# Designing a minibinder for an acyl carrier protein

Our target is an acyl carrier protein from Alphaproteobacteria.

Target sequence: MSVSEDTFNTLCQLLEPFNTAKIALKPDTDISADLNIDSVTVMDFVMEVEDRFNIDIPLNVLSETRSLGDLVKVVDARLAKV

Starting minibinder: NPALERAEREALEMFLSRIELLRELLYGDFLSGKISAEEARRRFDEMARKMEAQHERRLARIAAAQ

Every structure and binding effect we discuss is a computed prediction, and none is a measurement.

## L21→N + L22→F + R57→K

The likely effect of these swaps is much weaker binding than in the starting design, which remains our template, the best design so far. Binder L21 rests against target M43 and L59, whereas asparagine keeps only L59. The new F22 still meets target V40, but K57 loses arginine's salt bridge to target D51. A polar amide may suit that greasy patch poorly, though we cannot separate its cost from the others.

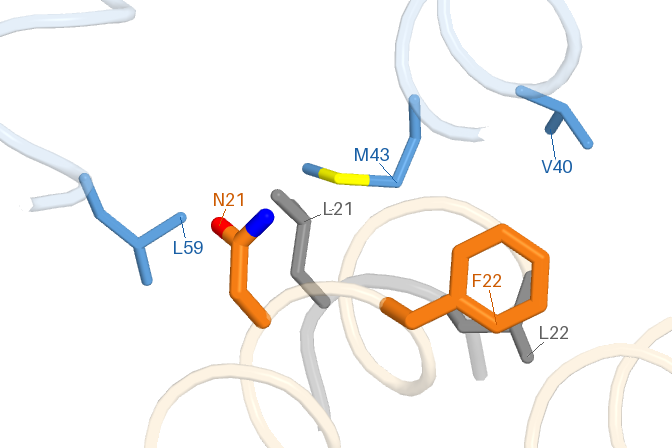
L21→N + L22→F beside target V40, M43 and L59, with old side chains gray, new ones orange and target residues blue. In every panel, a dashed line is a polar contact in that particular model; the description keeps to bonds found in a majority of the models.

## M14→L + R18→K + M47→A

Judged against the template, this combination confers diminished predicted binding. Binder L14 still meets target D56, and K18 keeps the salt bridge to target E50 but loses a hydrogen bond to the I57 backbone. Shrinking the binder's M47 gives up packing against target M43 and D44. These losses may add up here, but no individual swap can be blamed.

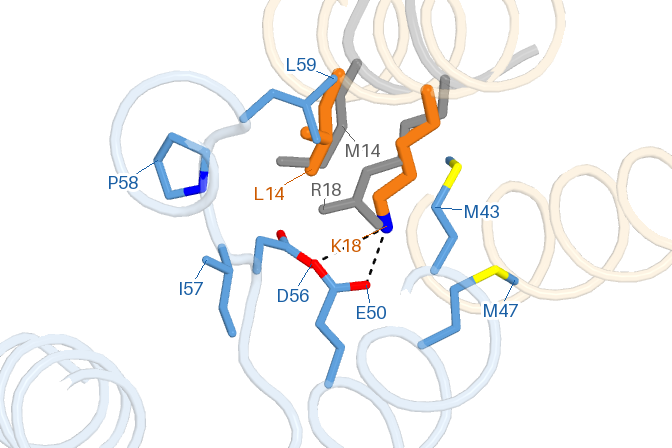
R18→K + M14→L near target E50, D56, I57 and L59.

## S17→A + L25→I + R43→Y

The computed effect of these swaps on binding is a reduction. Binder position 17 only grazes target L59 either way. Isoleucine at 25 holds target S39 but lets go of V40, and tyrosine at 43 loses both V40 and the salt bridge to target D38. Thinner contact at this end of the interface is one possible explanation.

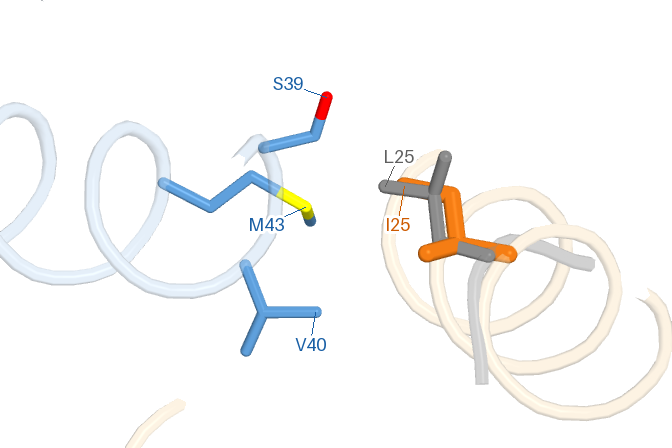
L25→I alongside target S39, V40 and M43.

## L21→Y + Q54→K + R58→Y

Relative to the template, this set is predicted to weaken the association. Binder Y21 still covers target M43 and L59, and K54 trades hydrogen bonds for salt bridges with target E50 and D51. Tyrosine at 58, however, cannot replace arginine's salt bridge to target D56 and hardly reaches it. Added charge at 54 may not make up for charge removed at 58.

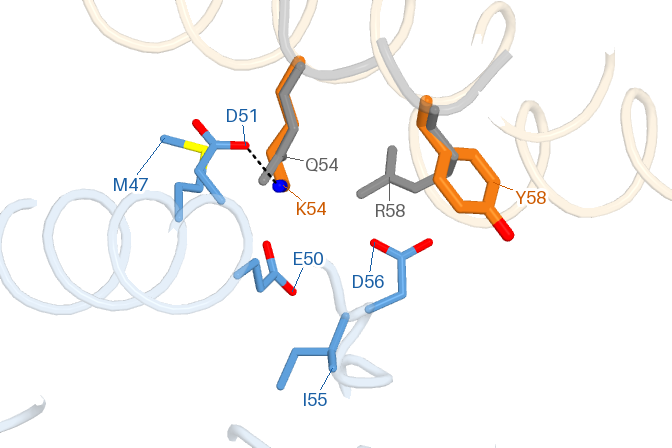
Q54→K + R58→Y with target M47, E50, D51 and D56.

## S17→D + L21→F + Q54→H

For these swaps, the call on predicted binding is favorable, and the variant becomes our template. Binder F21 lays a larger, wholly nonpolar surface against target M43 and L59. Histidine at 54 keeps glutamine's contact with target M47 and its hydrogen bond to E50, and now packs against E50 too. The new D17 only skims target L59.

Elsewhere, binder D29 no longer sits close to the like charge of target D38, although binder R43 loses its salt bridge there. The rings plausibly improve the fit, but neither is tested alone.

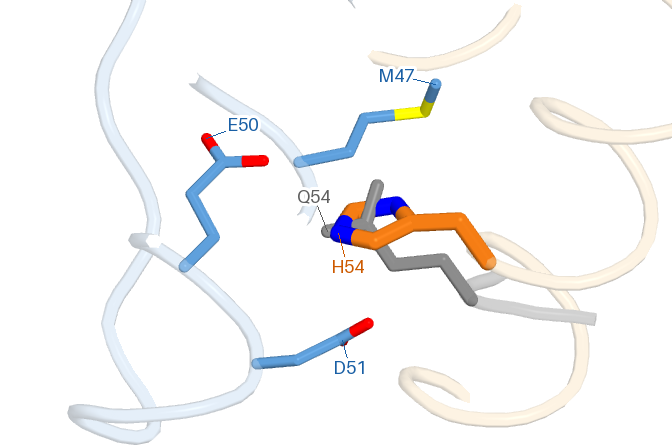
Q54→H next to target M47, E50 and D51.

## L26→K + R57→K + R58→Q

With these swaps, we expect binding to get much weaker than in the new template. Binder K26 still touches target V40, and K57 keeps the salt bridge to target D51. The clearest change is at 58, where arginine pairs with target E50 and D56, while glutamine offers only packing and a hydrogen bond to D56. This suggests that the acidic patch needs a positive partner.

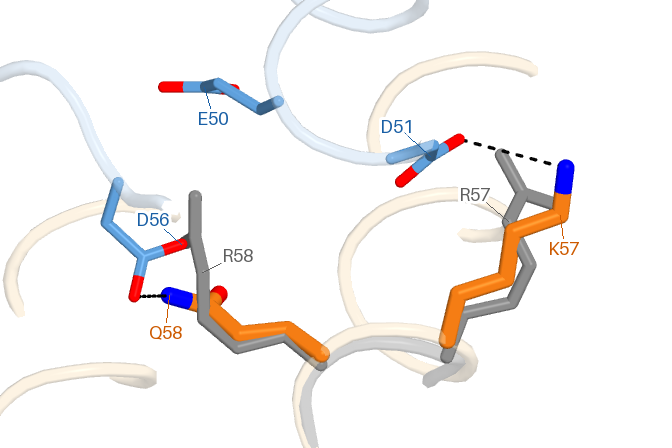
R58→Q + R57→K near target E50, D51 and D56.

## D17→N + H54→V + R58→M

Against the template, this variant shows sharply diminished binding in the model. Binder position 17 stays marginal. Valine at 54 loses histidine's packing on target M47 and its hydrogen bond to E50, while methionine at 58 touches target D56 without pairing with its charge. Facing carboxylates with hydrophobic side chains is the probable cost.

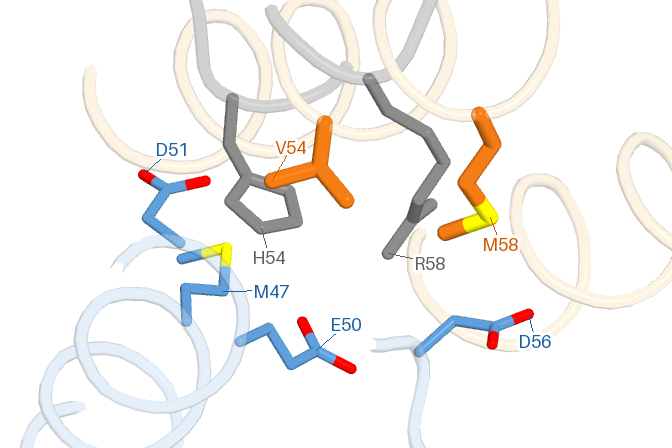
H54→V + R58→M opposite target M47, E50, D51 and D56.

## M14→H + R18→M + R43→N

The predicted effect of this trio on binding is roughly neutral, so the template stays. Methionine at binder position 18 gives up the salt bridge to target E50 and the hydrogen bond to the I57 backbone, but lies against target M43 and M47. Meanwhile, binder H14 picks up a hydrogen bond to E50, which may compensate. Binder R43 has little contact to lose in this template.

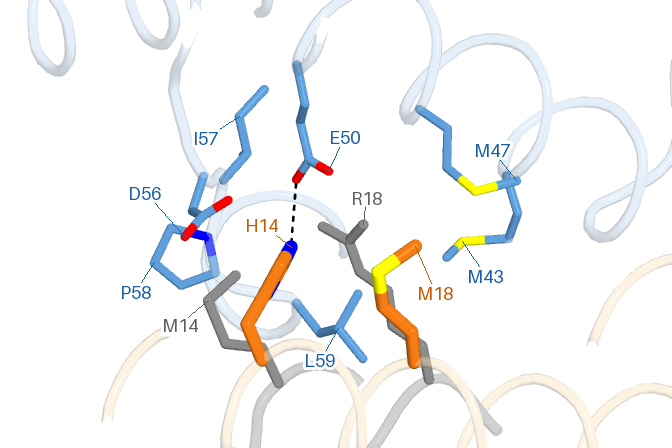
R18→M + M14→H among target M43, M47, E50 and D56.

## L26→D + R57→V

Compared with the template, this pair weakens the modelled association. Aspartate at binder position 26 nearly loses leucine's contact with target V40, and valine at 57 abandons the salt bridge to target D51. Both swaps also make the binder more negative, which probably suits this acidic surface poorly.

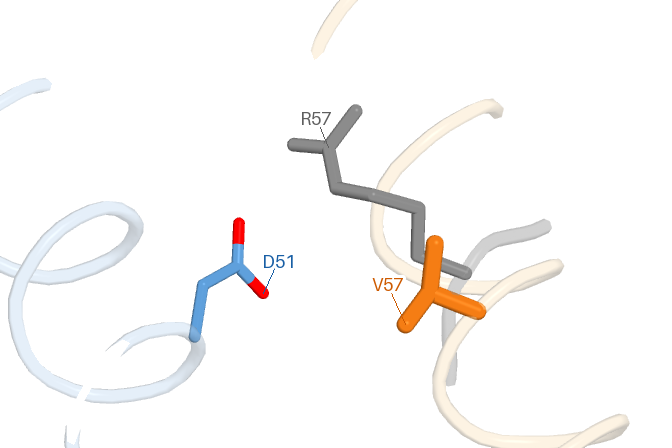
R57→V across from target D51.

## L22→Y + K50→Y + H54→M

The computed verdict on these swaps is strongly unfavorable. In the template, binder L22 meets target V40, K50 pairs with target D44, and H54 hydrogen-bonds to target E50. The variant cannot be placed reliably on the target, so we have no new contacts to explain the result. Losing those polar partners is only a plausible guess.

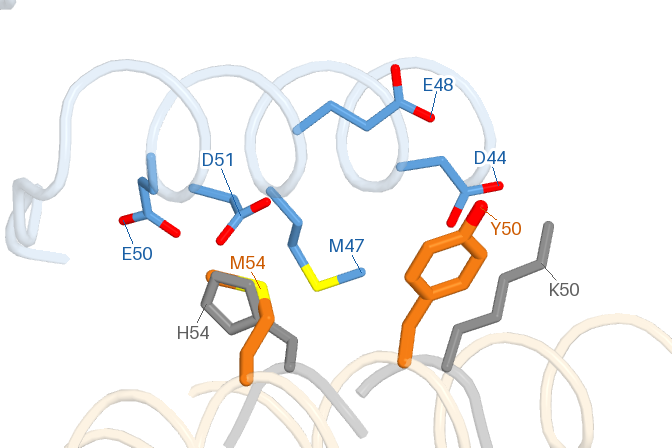
H54→M + K50→Y with target D44, M47, E50 and D51.

## R18→K + L25→E

The expected effect of this pair is stronger binding, and both swaps enter the template. Binder K18 keeps the salt bridge to target E50, releases I57 and L59, and lies against target M43 and M47. Glutamate at 25 gains a hydrogen bond to target S39 while still packing against V40.

Recall that R18→K also appears in an earlier, weaker variant. The new hydrogen bond may make the difference, or lysine may fit better among its present neighbors.

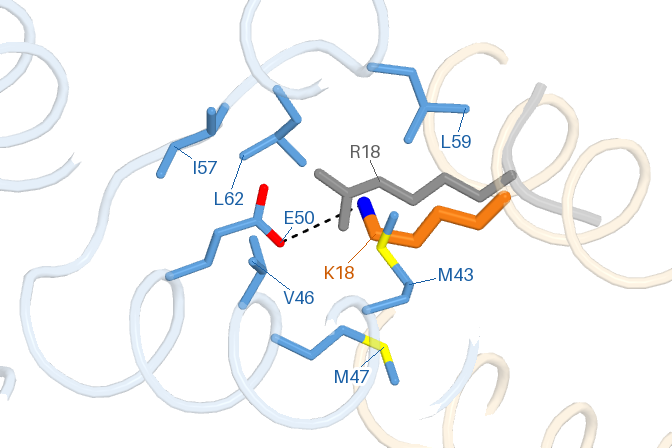
R18→K amid target M43, M47, E50, I57 and L59.

## M14→L + H54→Q

Judged against the updated template, these swaps confer essentially no change in predicted binding, and we leave them behind. Binder L14 keeps target D56 and P58 but drops I57. Glutamine at 54, like histidine, touches target M47 and hydrogen-bonds to E50 and D51. That shared ability may matter more than the ring itself.

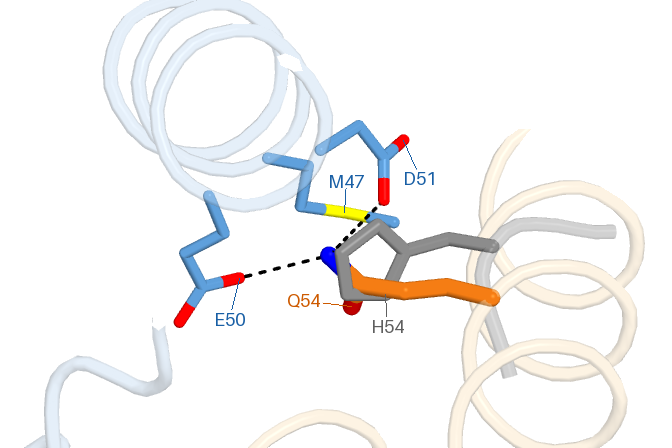
H54→Q beside target M47, E50 and D51.

## A7→K + E10→T + M14→L

The modelled effect of these swaps on binding is an improvement, and we carry them all forward. Binder positions 7 and 10 make no lasting target contact before or after, and L14 again keeps target D56 and P58 while dropping I57. On the other helix, binder R58 gains packing against target N54 and I55, plus a hydrogen bond to the I55 backbone.

Contacts at the swapped positions do not explain the gain. A more positive binder may attract the acidic target from a distance.

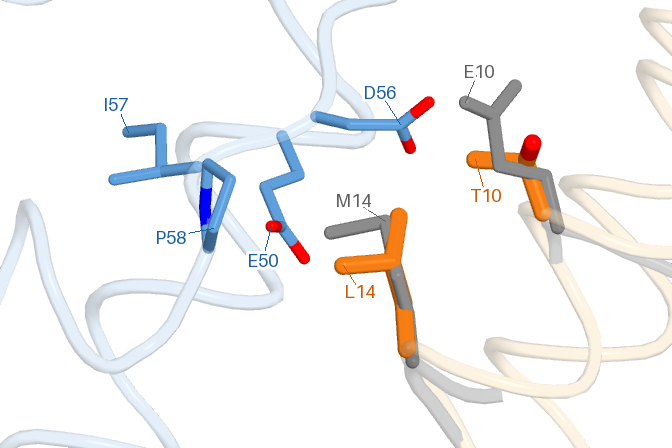
M14→L + E10→T with target D56, I57 and P58.

## M51→I + H54→I

Relative to that template, these swaps are predicted to weaken the association greatly. Both isoleucines still touch target M47, but binder I54 cannot reproduce histidine's hydrogen bonds to target E50, D51 and the M47 backbone. As with valine, packing alone seems insufficient at 54, although the swap at 51 may contribute.

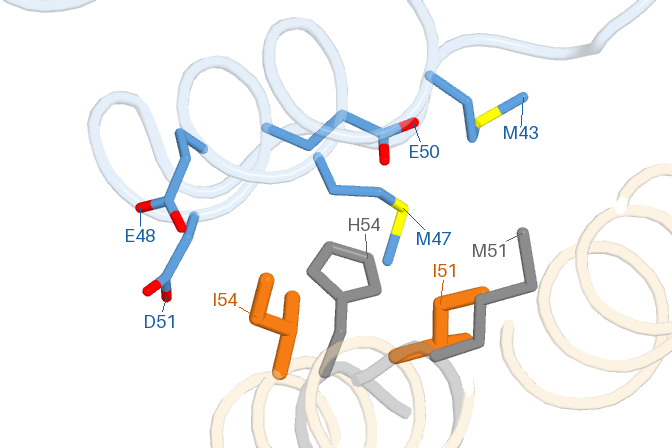
H54→I + M51→I around target M47, E50 and D51.

## E8→L + F30→Y + M47→A

Here the call on predicted binding is neutral, and the template stands. Binder positions 8 and 30 do not engage the target in either form. Alanine at 47 gives up methionine's packing against target V40 and D44, only brushing V40. The binder's methionine therefore looks dispensable in this setting.

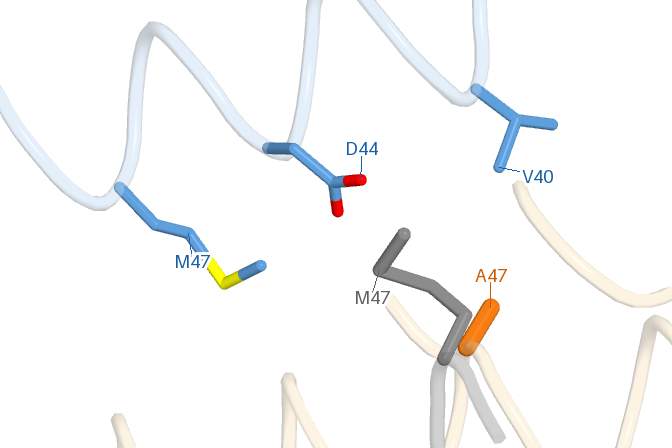
Binder M47→A near target V40, D44 and M47.

## A3→R + L22→A + E24→D

With these swaps, binding is expected to get neither stronger nor weaker, so we keep the template. Binder positions 3 and 24 stay out of regular contact, while alanine at 22 loses most of leucine's contact with target V40. That packing appears secondary, unless the added positive charge masks its loss.

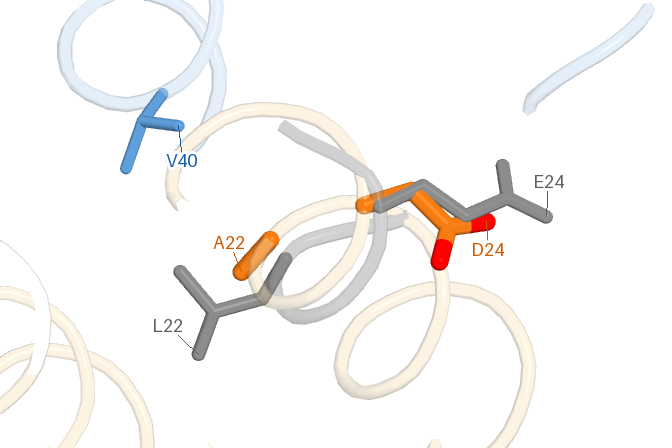
L22→A + E24→D with target V40.

## A3→R + S32→A + R58→K

Set against the template, this variant confers no appreciable change in computed binding and is not adopted. Binder positions 3 and 32 remain off the interface. Lysine at 58 loses arginine's contacts with target N54 and I55 but preserves the salt bridge to D56. Taken with the earlier tyrosine, glutamine and methionine variants, this suggests that charge is the main requirement there.

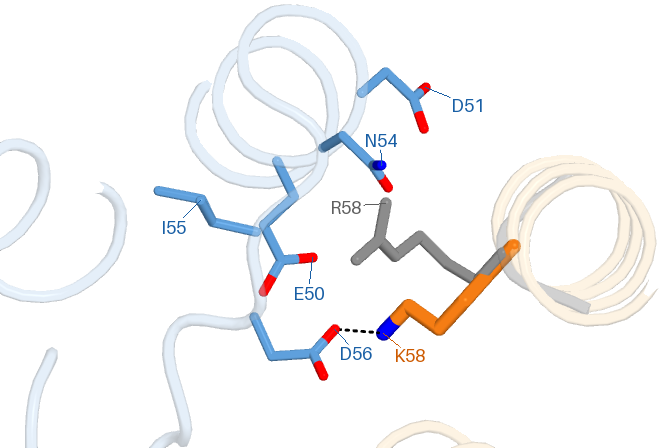
R58→K alongside target N54, I55 and D56.

## F21→Y + K50→D

The predicted effect of this pair on binding is a large reduction, and the template is unchanged. Binder Y21 retains packing against target S39, M43 and L59 and adds a hydrogen bond to S39. At binder position 50, however, a salt bridge to target D44 becomes a close approach of negative charges. Repulsion is the likelier cause, though tyrosine may also carry a cost.

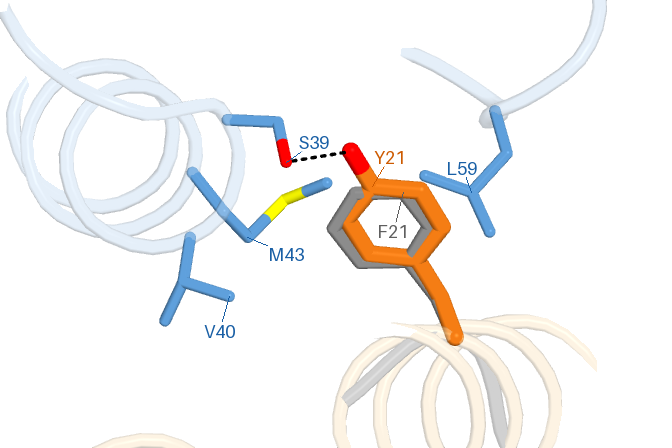
F21→Y beside target S39, V40, M43 and L59.

## A7→K + E10→T + M14→L + S17→D + R18→K + L21→F + L25→E + Q54→H

These accumulated swaps give our best design. It is predicted to bind far better than the starting minibinder, and its interface is modelled with confidence.

Final sequence: NPALERKERTALELFLDKIEFLREELYGDFLSGKISAEEARRRFDEMARKMEAHHERRLARIAAAQ

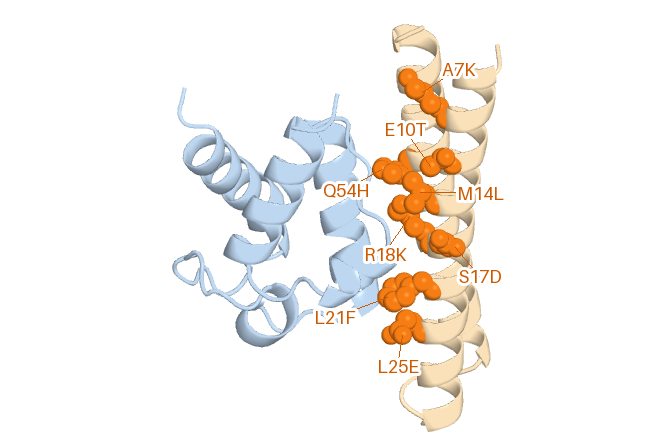
The final complex, with the target pale blue, the binder pale orange and side chains that differ from the start as orange spheres.

So what does this target want from a binder? Along its acidic surface, the predictions favor positive side chains: binder K18 against target E50, K50 against D44, R57 against D51, and arginine or lysine at 58 against D56. At binder position 54, they favor histidine or glutamine, which can hydrogen-bond to target E50 and D51 while resting on M47.

For packing, the favored arrangement puts binder F21 over target M43 and L59, binder M51 on target M47, and binder L14 beside target P58. Binder E25 adds a hydrogen bond to target S39, while positions 22 and 47 appear able to tolerate alanine.

The predictions argue against hydrophobic residues at binder position 54, uncharged ones at 57 or 58, an acid at 50 and a small polar residue at 21. Because every variant combines swaps, each of these preferences remains an inference.